# Shaping a Nanobody Interface with a LuxR-Type Domain

The target was a bacterial protein containing a LuxR-type helix-turn-helix domain, a fold commonly used to bind DNA. The site comprised helices and adjoining loops toward its amino terminus.

Target sequence: MSIQTSQNFELGFAQTYPNFTKNLVDTCDELSFQEIKICMCIKLSYSNVQIEKQLNISASTLSNMRSSIRKKMGLSRSQNLTTTILKI

Starting nanobody: DVQLVESGGGLVQPGGSLRLSCAYSGSSSYILRMDWYRQAPGKERELVAGISRSSRTGADSTNYADSVKGRFTISRDSAKNTVYLQMNSLKPEDTAVYYCNALAFVNRLIGSYWGQGTQVTVSS

Predicted complex (target, then binder):
């Protein structure tokens, strides 16, 4: 059964940043769908609390997923995830 | 929407092999990545293998769970709109329903699409 998980959030995002997701996946092809959605929220300058509400996840889940994204993207301890995402 | 159909599952003895297929179709879609997941009874779905095409090199990029590295191989045939999972040296621990997943654009919307699954049973 195919399930479409893209709704009003993804539509609004794609209208504003039509190339972001393709560029993100080109940069890092190991991101999960949830991790991609976190990156989209970061691109929109959402706070951590806003990301938690948007994705219905806990603060600890978000912290773990941000750490996973950093690892998958190969970011050093000194590199800022938000700054990196904004360049995409 | 993207439609995914898995096939190739079955009963096999330990040490045996199976090849799973995932045929995909759908209008106005652009596939970013195809993944195989599996779910054993009472456990959560876990990523097994994924394949995407690097825009930098044009070559396929693959990744695997540690538990299957060296035994499973993911590949695709774009002409047939099909992704394969070759599973060798099967173990009872590989018993699960295997699901195909596509990460795709449909009308500029990113989405995650799942097939119905195919049962793999490894039993002596």
């Amino acid at each position: 059964m195919s399930i479409q998980t893209s709704q009003n959030f993804e539509l609004g995002f794609a209208q504003t940043y039509p190339n972001f997701t393709k560029n993100l996946v080109d940069t890092c092809d190991e991101l999960s769908f949830q991790e991609i959605k976190i990156c989209m929220c970061i691109k929109l300058s959402y706070s951590n609390v806003q990301i938690e509400k948007q994705l219905n996840i806990s603060a600890s889940t978000l912290s773990n997923m941000r750490s996973s994204i950093r690892k998958k993207m190969g970011l050093s301890r000194s590199q800022n995830l938000t700054t990196t995402i904004l360049k995409i | 929407d993207v439609q995914l159909v898995e096939s190739g599952g079955g009963l096999v003895q330990p040490g045996g092999s199976l090849r799973l297929s995932c045929a995909y179709s759908g209008s106005s879609s652009y596939i970013l990545r195809m993944d195989w997941y599996r779910q054993a009874p009472g456990k959560e779905r876990e990523l097994v293998a994924g394949i995407s095409r690097s825009s930098r090199t044009g070559a396929d990029s693959t990744n695997y769970a540690d538990s299957v590295k060296g035994r499973f191989t993911i590949s695709r045939d774009s002409a047939k709109n099909t992704v394969y999972l070759q599973m060798n040296s099967l173990k009872p621990e590989d018993t699960a329903v295997y699901y195909c997943n596509a990460l795709a654009f449909v009308n500029r919307l990113i989405g995650s699409y799942w097939g119905q699954g195919t049962q793999v049973t490894v039993s002596s």

Both chains are numbered sequentially, without antibody-specific numbering. Every structure and binding effect described here was computed, not measured. Each mutant was compared with the template, the best design up to that point. All substitutions were in the nanobody's binding loops, CDR1 to CDR3.

## CDR3 and the target helices

The first mutant combined F105I and R108S in CDR3. The starting nanobody had no reliable pose, so the original residues' contacts were unknown. In the model, this variant behaved as an improved binder and became the template. Ile105 packed against target Lys22, while Ser108 grazed target Glu10, Leu11 and Ala14. Smaller side chains may have eased the approach.

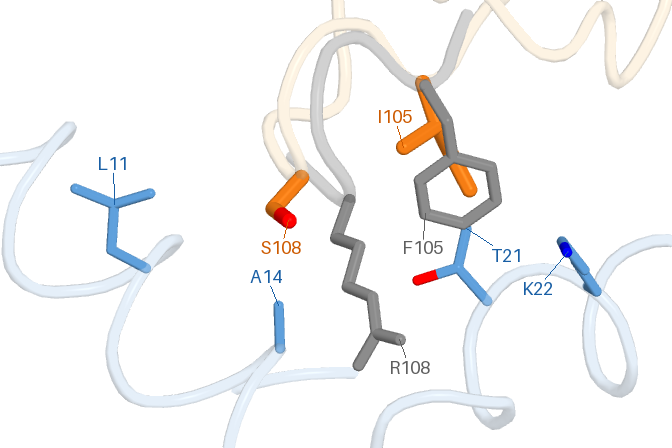
F105I and R108S near target Leu11, Ala14, Thr21 and Lys22, with old side chains gray, new ones orange and target residues blue. These views use one predicted model apiece and draw its polar contacts as dashes; the discussion ignores those that don't recur across predictions.

Y30S and I110V replaced a CDR1 tyrosine lying against target Lys22 and an isoleucine touching target Phe33 and Ile36. Predicted binding strength seemed level with the template, which was retained. Ser30 made no lasting contact and Val110 met target Thr21 and Phe33, suggesting that Tyr30 was dispensable here.

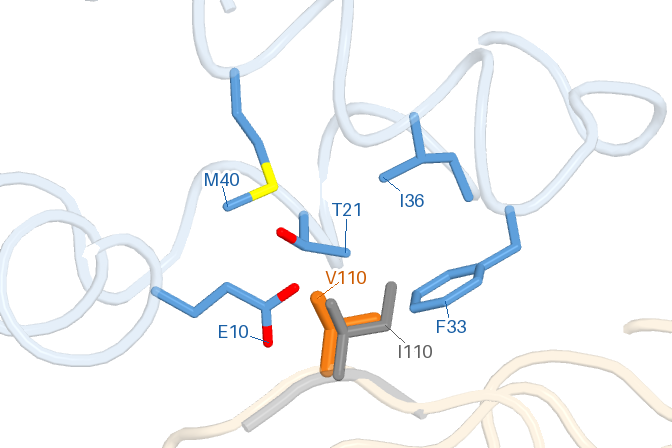
I110V near target Glu10, Thr21, Phe33, Ile36 and Met40.

Y30W enlarged the same tyrosine, while S55G removed a CDR2 serine hydrogen-bonded to target Asp26. A large loss in affinity was predicted, and no reliable pose remained. Tryptophan's bulk or the missing hydroxyl could have been responsible.

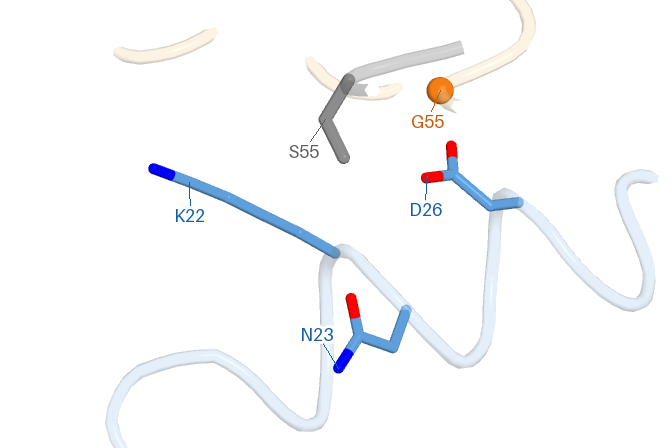
S55G, laid onto the template's pose, near target Lys22, Asn23 and Asp26.

A104S changed a residue with no stable contact, and I110V again shortened the isoleucine beside target Phe33 and Ile36. The pair was predicted to leave binding essentially unchanged and was not adopted. Ser104 stayed clear of the target, while Val110 preserved a backbone hydrogen bond to target Glu10 and packed on Thr21 and Phe33.

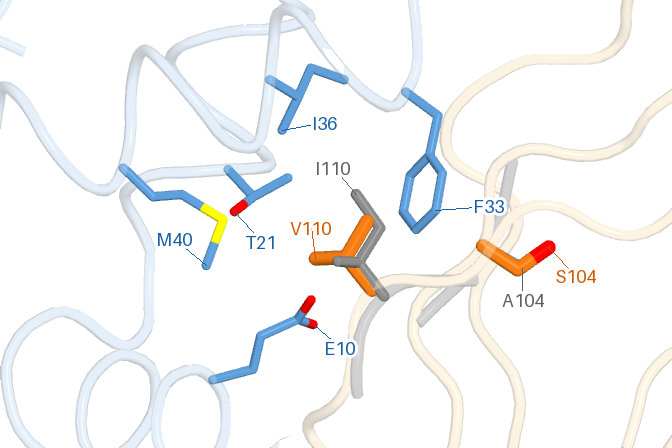
I110V and A104S, with target Glu10, Thr21, Phe33, Ile36 and Met40.

## The patch around target Phe33

L103I and S112N altered residues that both touched target Phe33, with Leu103 also reaching target Ile36. This variant was modelled as an improved binder and became the template. Both positions kept their partners, and framework Asn63 gained a hydrogen bond to the backbone of target Asp29. The branched isoleucine may have fitted better, but neither substitution was tested alone.

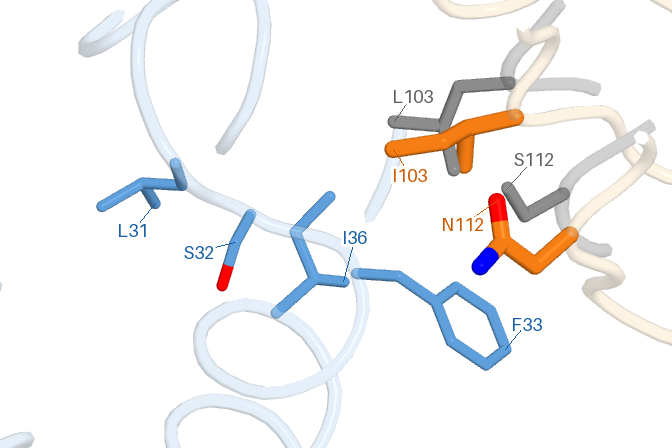
L103I and S112N near target Leu31, Ser32, Phe33 and Ile36.

Y30S and I103V trimmed the side chains contacting target Lys22 and the Phe33–Ile36 patch, respectively. Computed binding strength fell far below the template's. Ser30 lost contact, and Val103 no longer reached target Ile36. Because Y30S had been tolerated earlier, the shorter valine was the likelier cause.

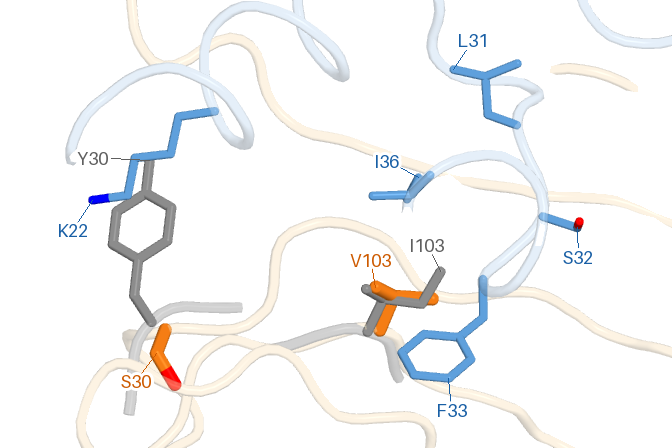
I103V and Y30S, with target Lys22, Leu31, Ser32, Phe33 and Ile36.

I110V and G111T changed an isoleucine now packed on target Glu10, Phe33 and Met40, and a glycine skimming Phe33. A gain in affinity was predicted, and both were carried forward. Val110 touched target Thr21, Phe33, Lys37 and Met40, with backbone hydrogen bonds to Glu10 and Lys37, whereas Thr111 remained peripheral. Since earlier I110V mutants were neutral, the benefit may have depended on neighboring residues.

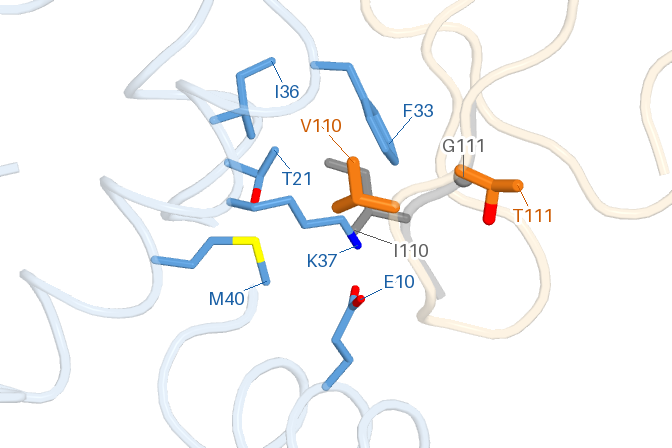
I110V and G111T near target Glu10, Thr21, Phe33, Ile36, Lys37 and Met40.

## The helix bearing target Lys22

I103L and I105Y replaced the isoleucines against the target's Phe33–Ile36 patch and Lys22. The combination was predicted to weaken binding severely, leaving no dependable pose. Leu103 had supported a pose before, so suspicion fell on the large, hydroxyl-bearing tyrosine.

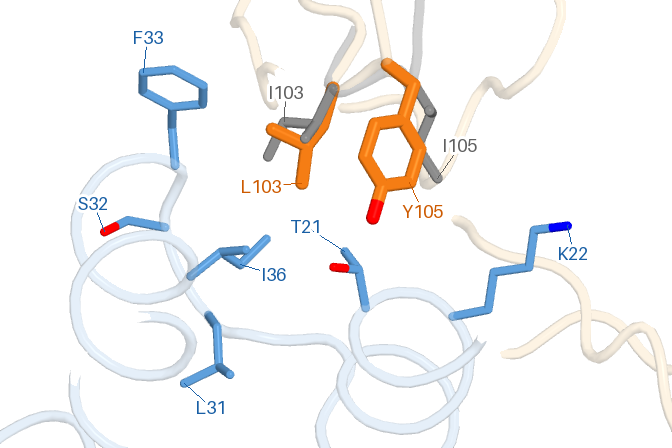
I105Y and I103L, laid onto the template's pose, near target Thr21, Lys22, Phe33 and Ile36.

I105R again altered the partner of target Lys22, while L109F replaced a leucine against target Gln7, Glu10 and Leu11. The variant behaved as a compromised binder in the model. Phe109 kept those contacts, but the pose shifted and Arg105 only brushed Lys22, perhaps because their positive charges repelled.

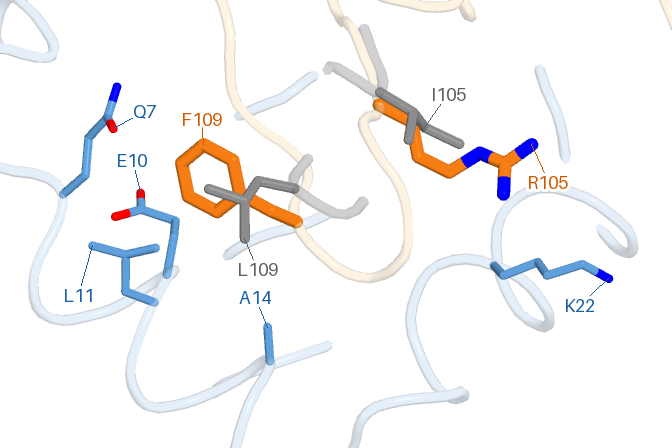
L109F and I105R, with the template laid onto the new pose, near target Gln7, Glu10, Leu11, Ala14 and Lys22.

In CDR1, Y30R and L32I replaced residues touching target Lys22, with Leu32 also covering target Thr21 and Val25. Predicted binding strength was lower than the template's. Arg30 found no steady partner and Ile32 kept only Val25. The pose moved, losing hydrogen bonds to target Asp26 and Asp29, which may have added to the cost.

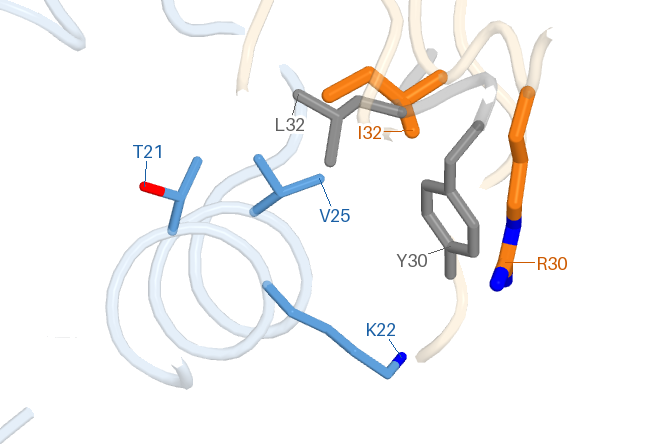
L32I and Y30R near target Thr21, Lys22 and Val25.

L32S shrank that same leucine, while I105F restored the original residue in place of the isoleucine against target Lys22. A large gain in affinity was predicted, making this the template. The pose shifted, nanobody Ser32 left the interface, and Phe105 took over target Thr21, Lys22 and Val25. Nanobody Ser52 also gained a hydrogen bond to target Asp29. Removing the leucine probably made room for the ring, which would help explain why the starting design, containing both, never settled.

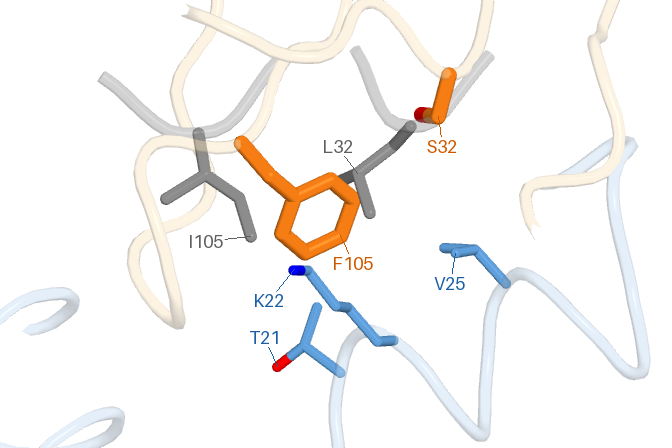
I105F and L32S near target Thr21, Lys22 and Val25.

## The acidic loop and the CDR3 flank

L109I and T111S changed a leucine on target Glu10 and Leu11 and a threonine grazing target Gln7 and Phe33. They were predicted to leave binding about the same and were not kept. Ile109 preserved the packing, and Ser111 hydrogen-bonded to target Gln4 without evident benefit.

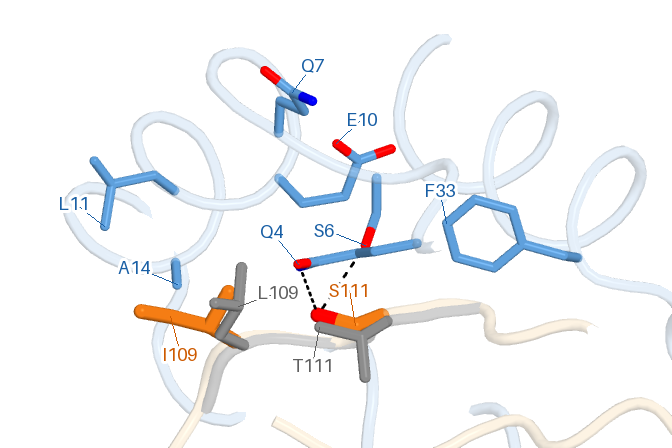
L109I and T111S near target Gln4, Gln7, Glu10, Leu11 and Phe33.

R33S and S52F replaced residues hydrogen-bonded to target Asp29, the arginine through that residue's backbone. The modelled variant was a severely compromised binder with no trustworthy pose. A short serine probably could not match the arginine's reach, and phenylalanine offered the carboxylate no hydrogen-bond donor.

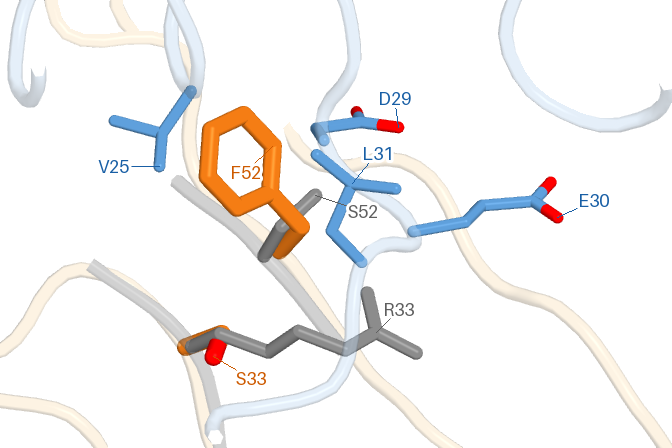
S52F and R33S, laid onto the template's pose, near target Val25, Asp29, Glu30 and Leu31.

V106N changed a residue without stable contacts, and T111G reverted the threonine skimming target Gln7 and Phe33. Predicted binding strength exceeded the template's, and both were adopted. Neither position gained contacts, although Ser55 regained a backbone hydrogen bond to target Asp26. The direct contacts did not explain the improvement.

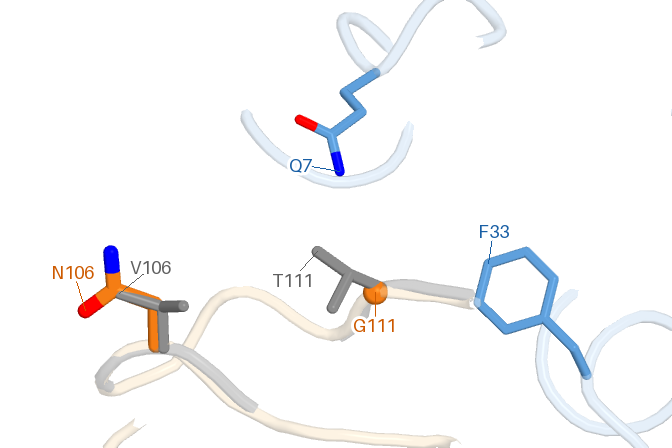
T111G and V106N, with target Gln7 and Phe33.

## CDR2 and the central packing residues

S52V and F105S replaced the serine bonded to target Asp29 and the ring covering target Thr21, Lys22 and Val25. A steep loss in affinity was predicted, with no reliable pose. Removing either the hydroxyl or the hydrophobic cover might have sufficed.

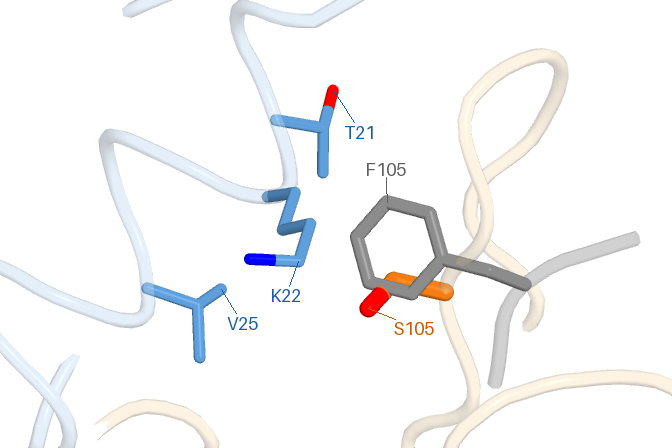
F105S near target Thr21, Lys22 and Val25.

I103V shortened the residue against target Ser32, Phe33 and Ile36, while F105L replaced the ring beside target Val25. Together they were predicted to weaken binding greatly. Leu105 kept the ring's partners, but Val103 retained only Phe33, again suggesting that valine was too short.

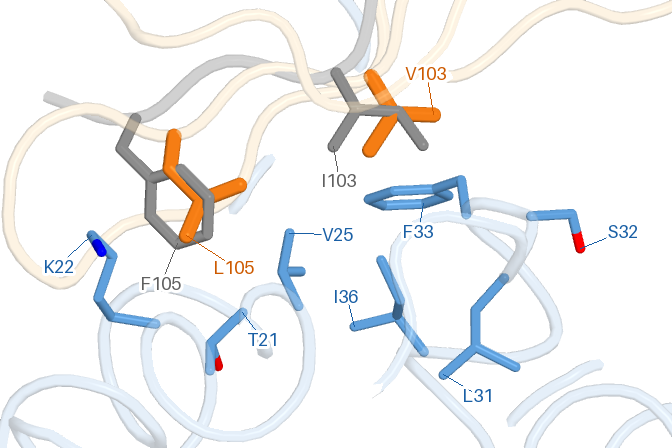
F105L and I103V near target Thr21, Lys22, Val25, Ser32, Phe33 and Ile36.

Y30L changed a tyrosine now only grazing target Lys22 and Asp26, and F105M replaced the same ring. This variant was computed to be a much poorer binder. Leu30 made no steady contact, Met105 missed target Val25, and Asn107 lost its backbone hydrogen bond to target Lys22. Flexible methionine probably filled the space less well.

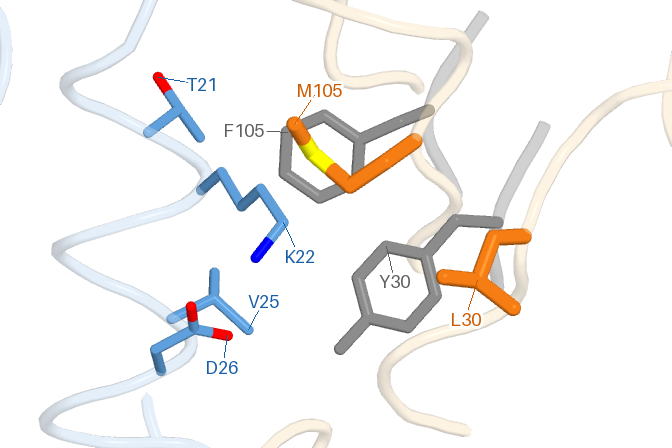
F105M and Y30L near target Thr21, Lys22, Val25 and Asp26.

S55K and L109N replaced the serine bonded to target Asp26 and the leucine on target Glu10 and Leu11. Predicted binding strength was far below the template's. Despite its complementary charge, Lys55 hardly reached Asp26, and Asn109 kept only Leu11. Lost hydrogen bonding and poorer packing may both have contributed.

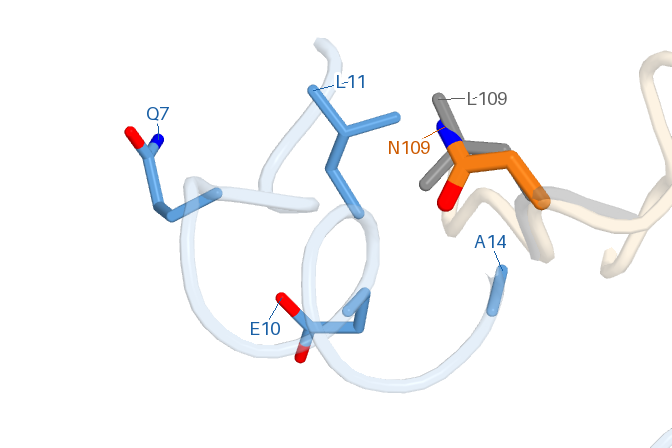
L109N near target Gln7, Glu10, Leu11 and Ala14.

S52T added a methyl group to the serine bonded to target Asp29, while Y113F altered a CDR3 residue without stable contacts. A large loss in affinity was predicted. Thr52 kept the hydrogen bond and Phe113 stayed clear of the target, so the contacts offered no explanation.

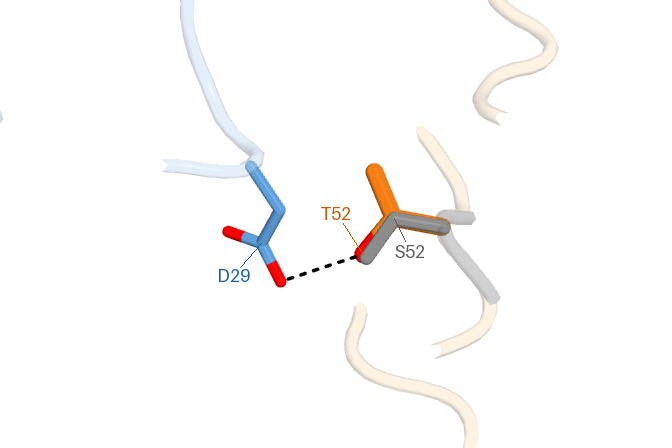
S52T beside target Asp29.

## What the target asks of a binder

The best design was the template established by V106N and T111G. It carried L32S, L103I, V106N, R108S, I110V and S112N, and had a confidently modelled interface and far better predicted binding than the start.

Final nanobody: DVQLVESGGGLVQPGGSLRLSCAYSGSSSYISRMDWYRQAPGKERELVAGISRSSRTGADSTNYADSVKGRFTISRDSAKNTVYLQMNSLKPEDTAVYYCNAIAFNNSLVGNYWGQGTQVTVSS

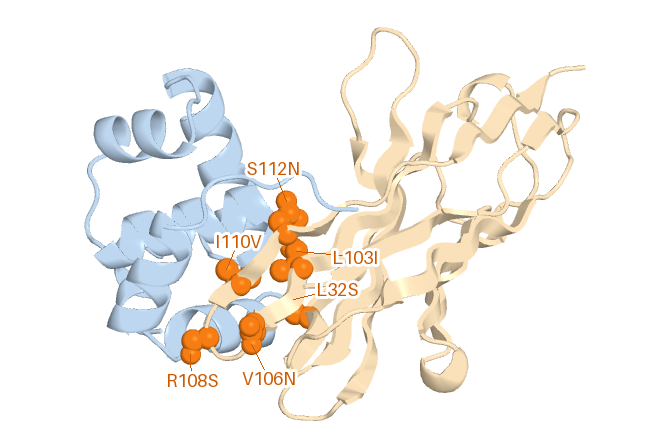
The final complex, with the target pale blue, the nanobody pale orange and side chains differing from the start as orange spheres.

The predictions favored hydrophobic CDR3 side chains of well-matched size: Ile103 against target Phe33 and Ile36, Val110 against target Thr21, Phe33 and Met40, and leucine or isoleucine at 109 against target Glu10 and Leu11. Phe105 suited target Thr21, Lys22 and Val25 when paired with a small serine at nanobody position 32. Ser108 and Asn112 added packing on target Ala14 and Phe33, respectively.

At the acidic loop, the predictions favored hydrogen-bond donors: Arg33 and Ser52 for target Asp29, and Ser55 for target Asp26, which also formed a salt bridge with nanobody Arg56. Although substitutions were always paired, the computed losses argued against replacing those serines or Arg33, shortening Ile103, making position 109 polar, or exchanging Phe105 for a smaller or more flexible residue.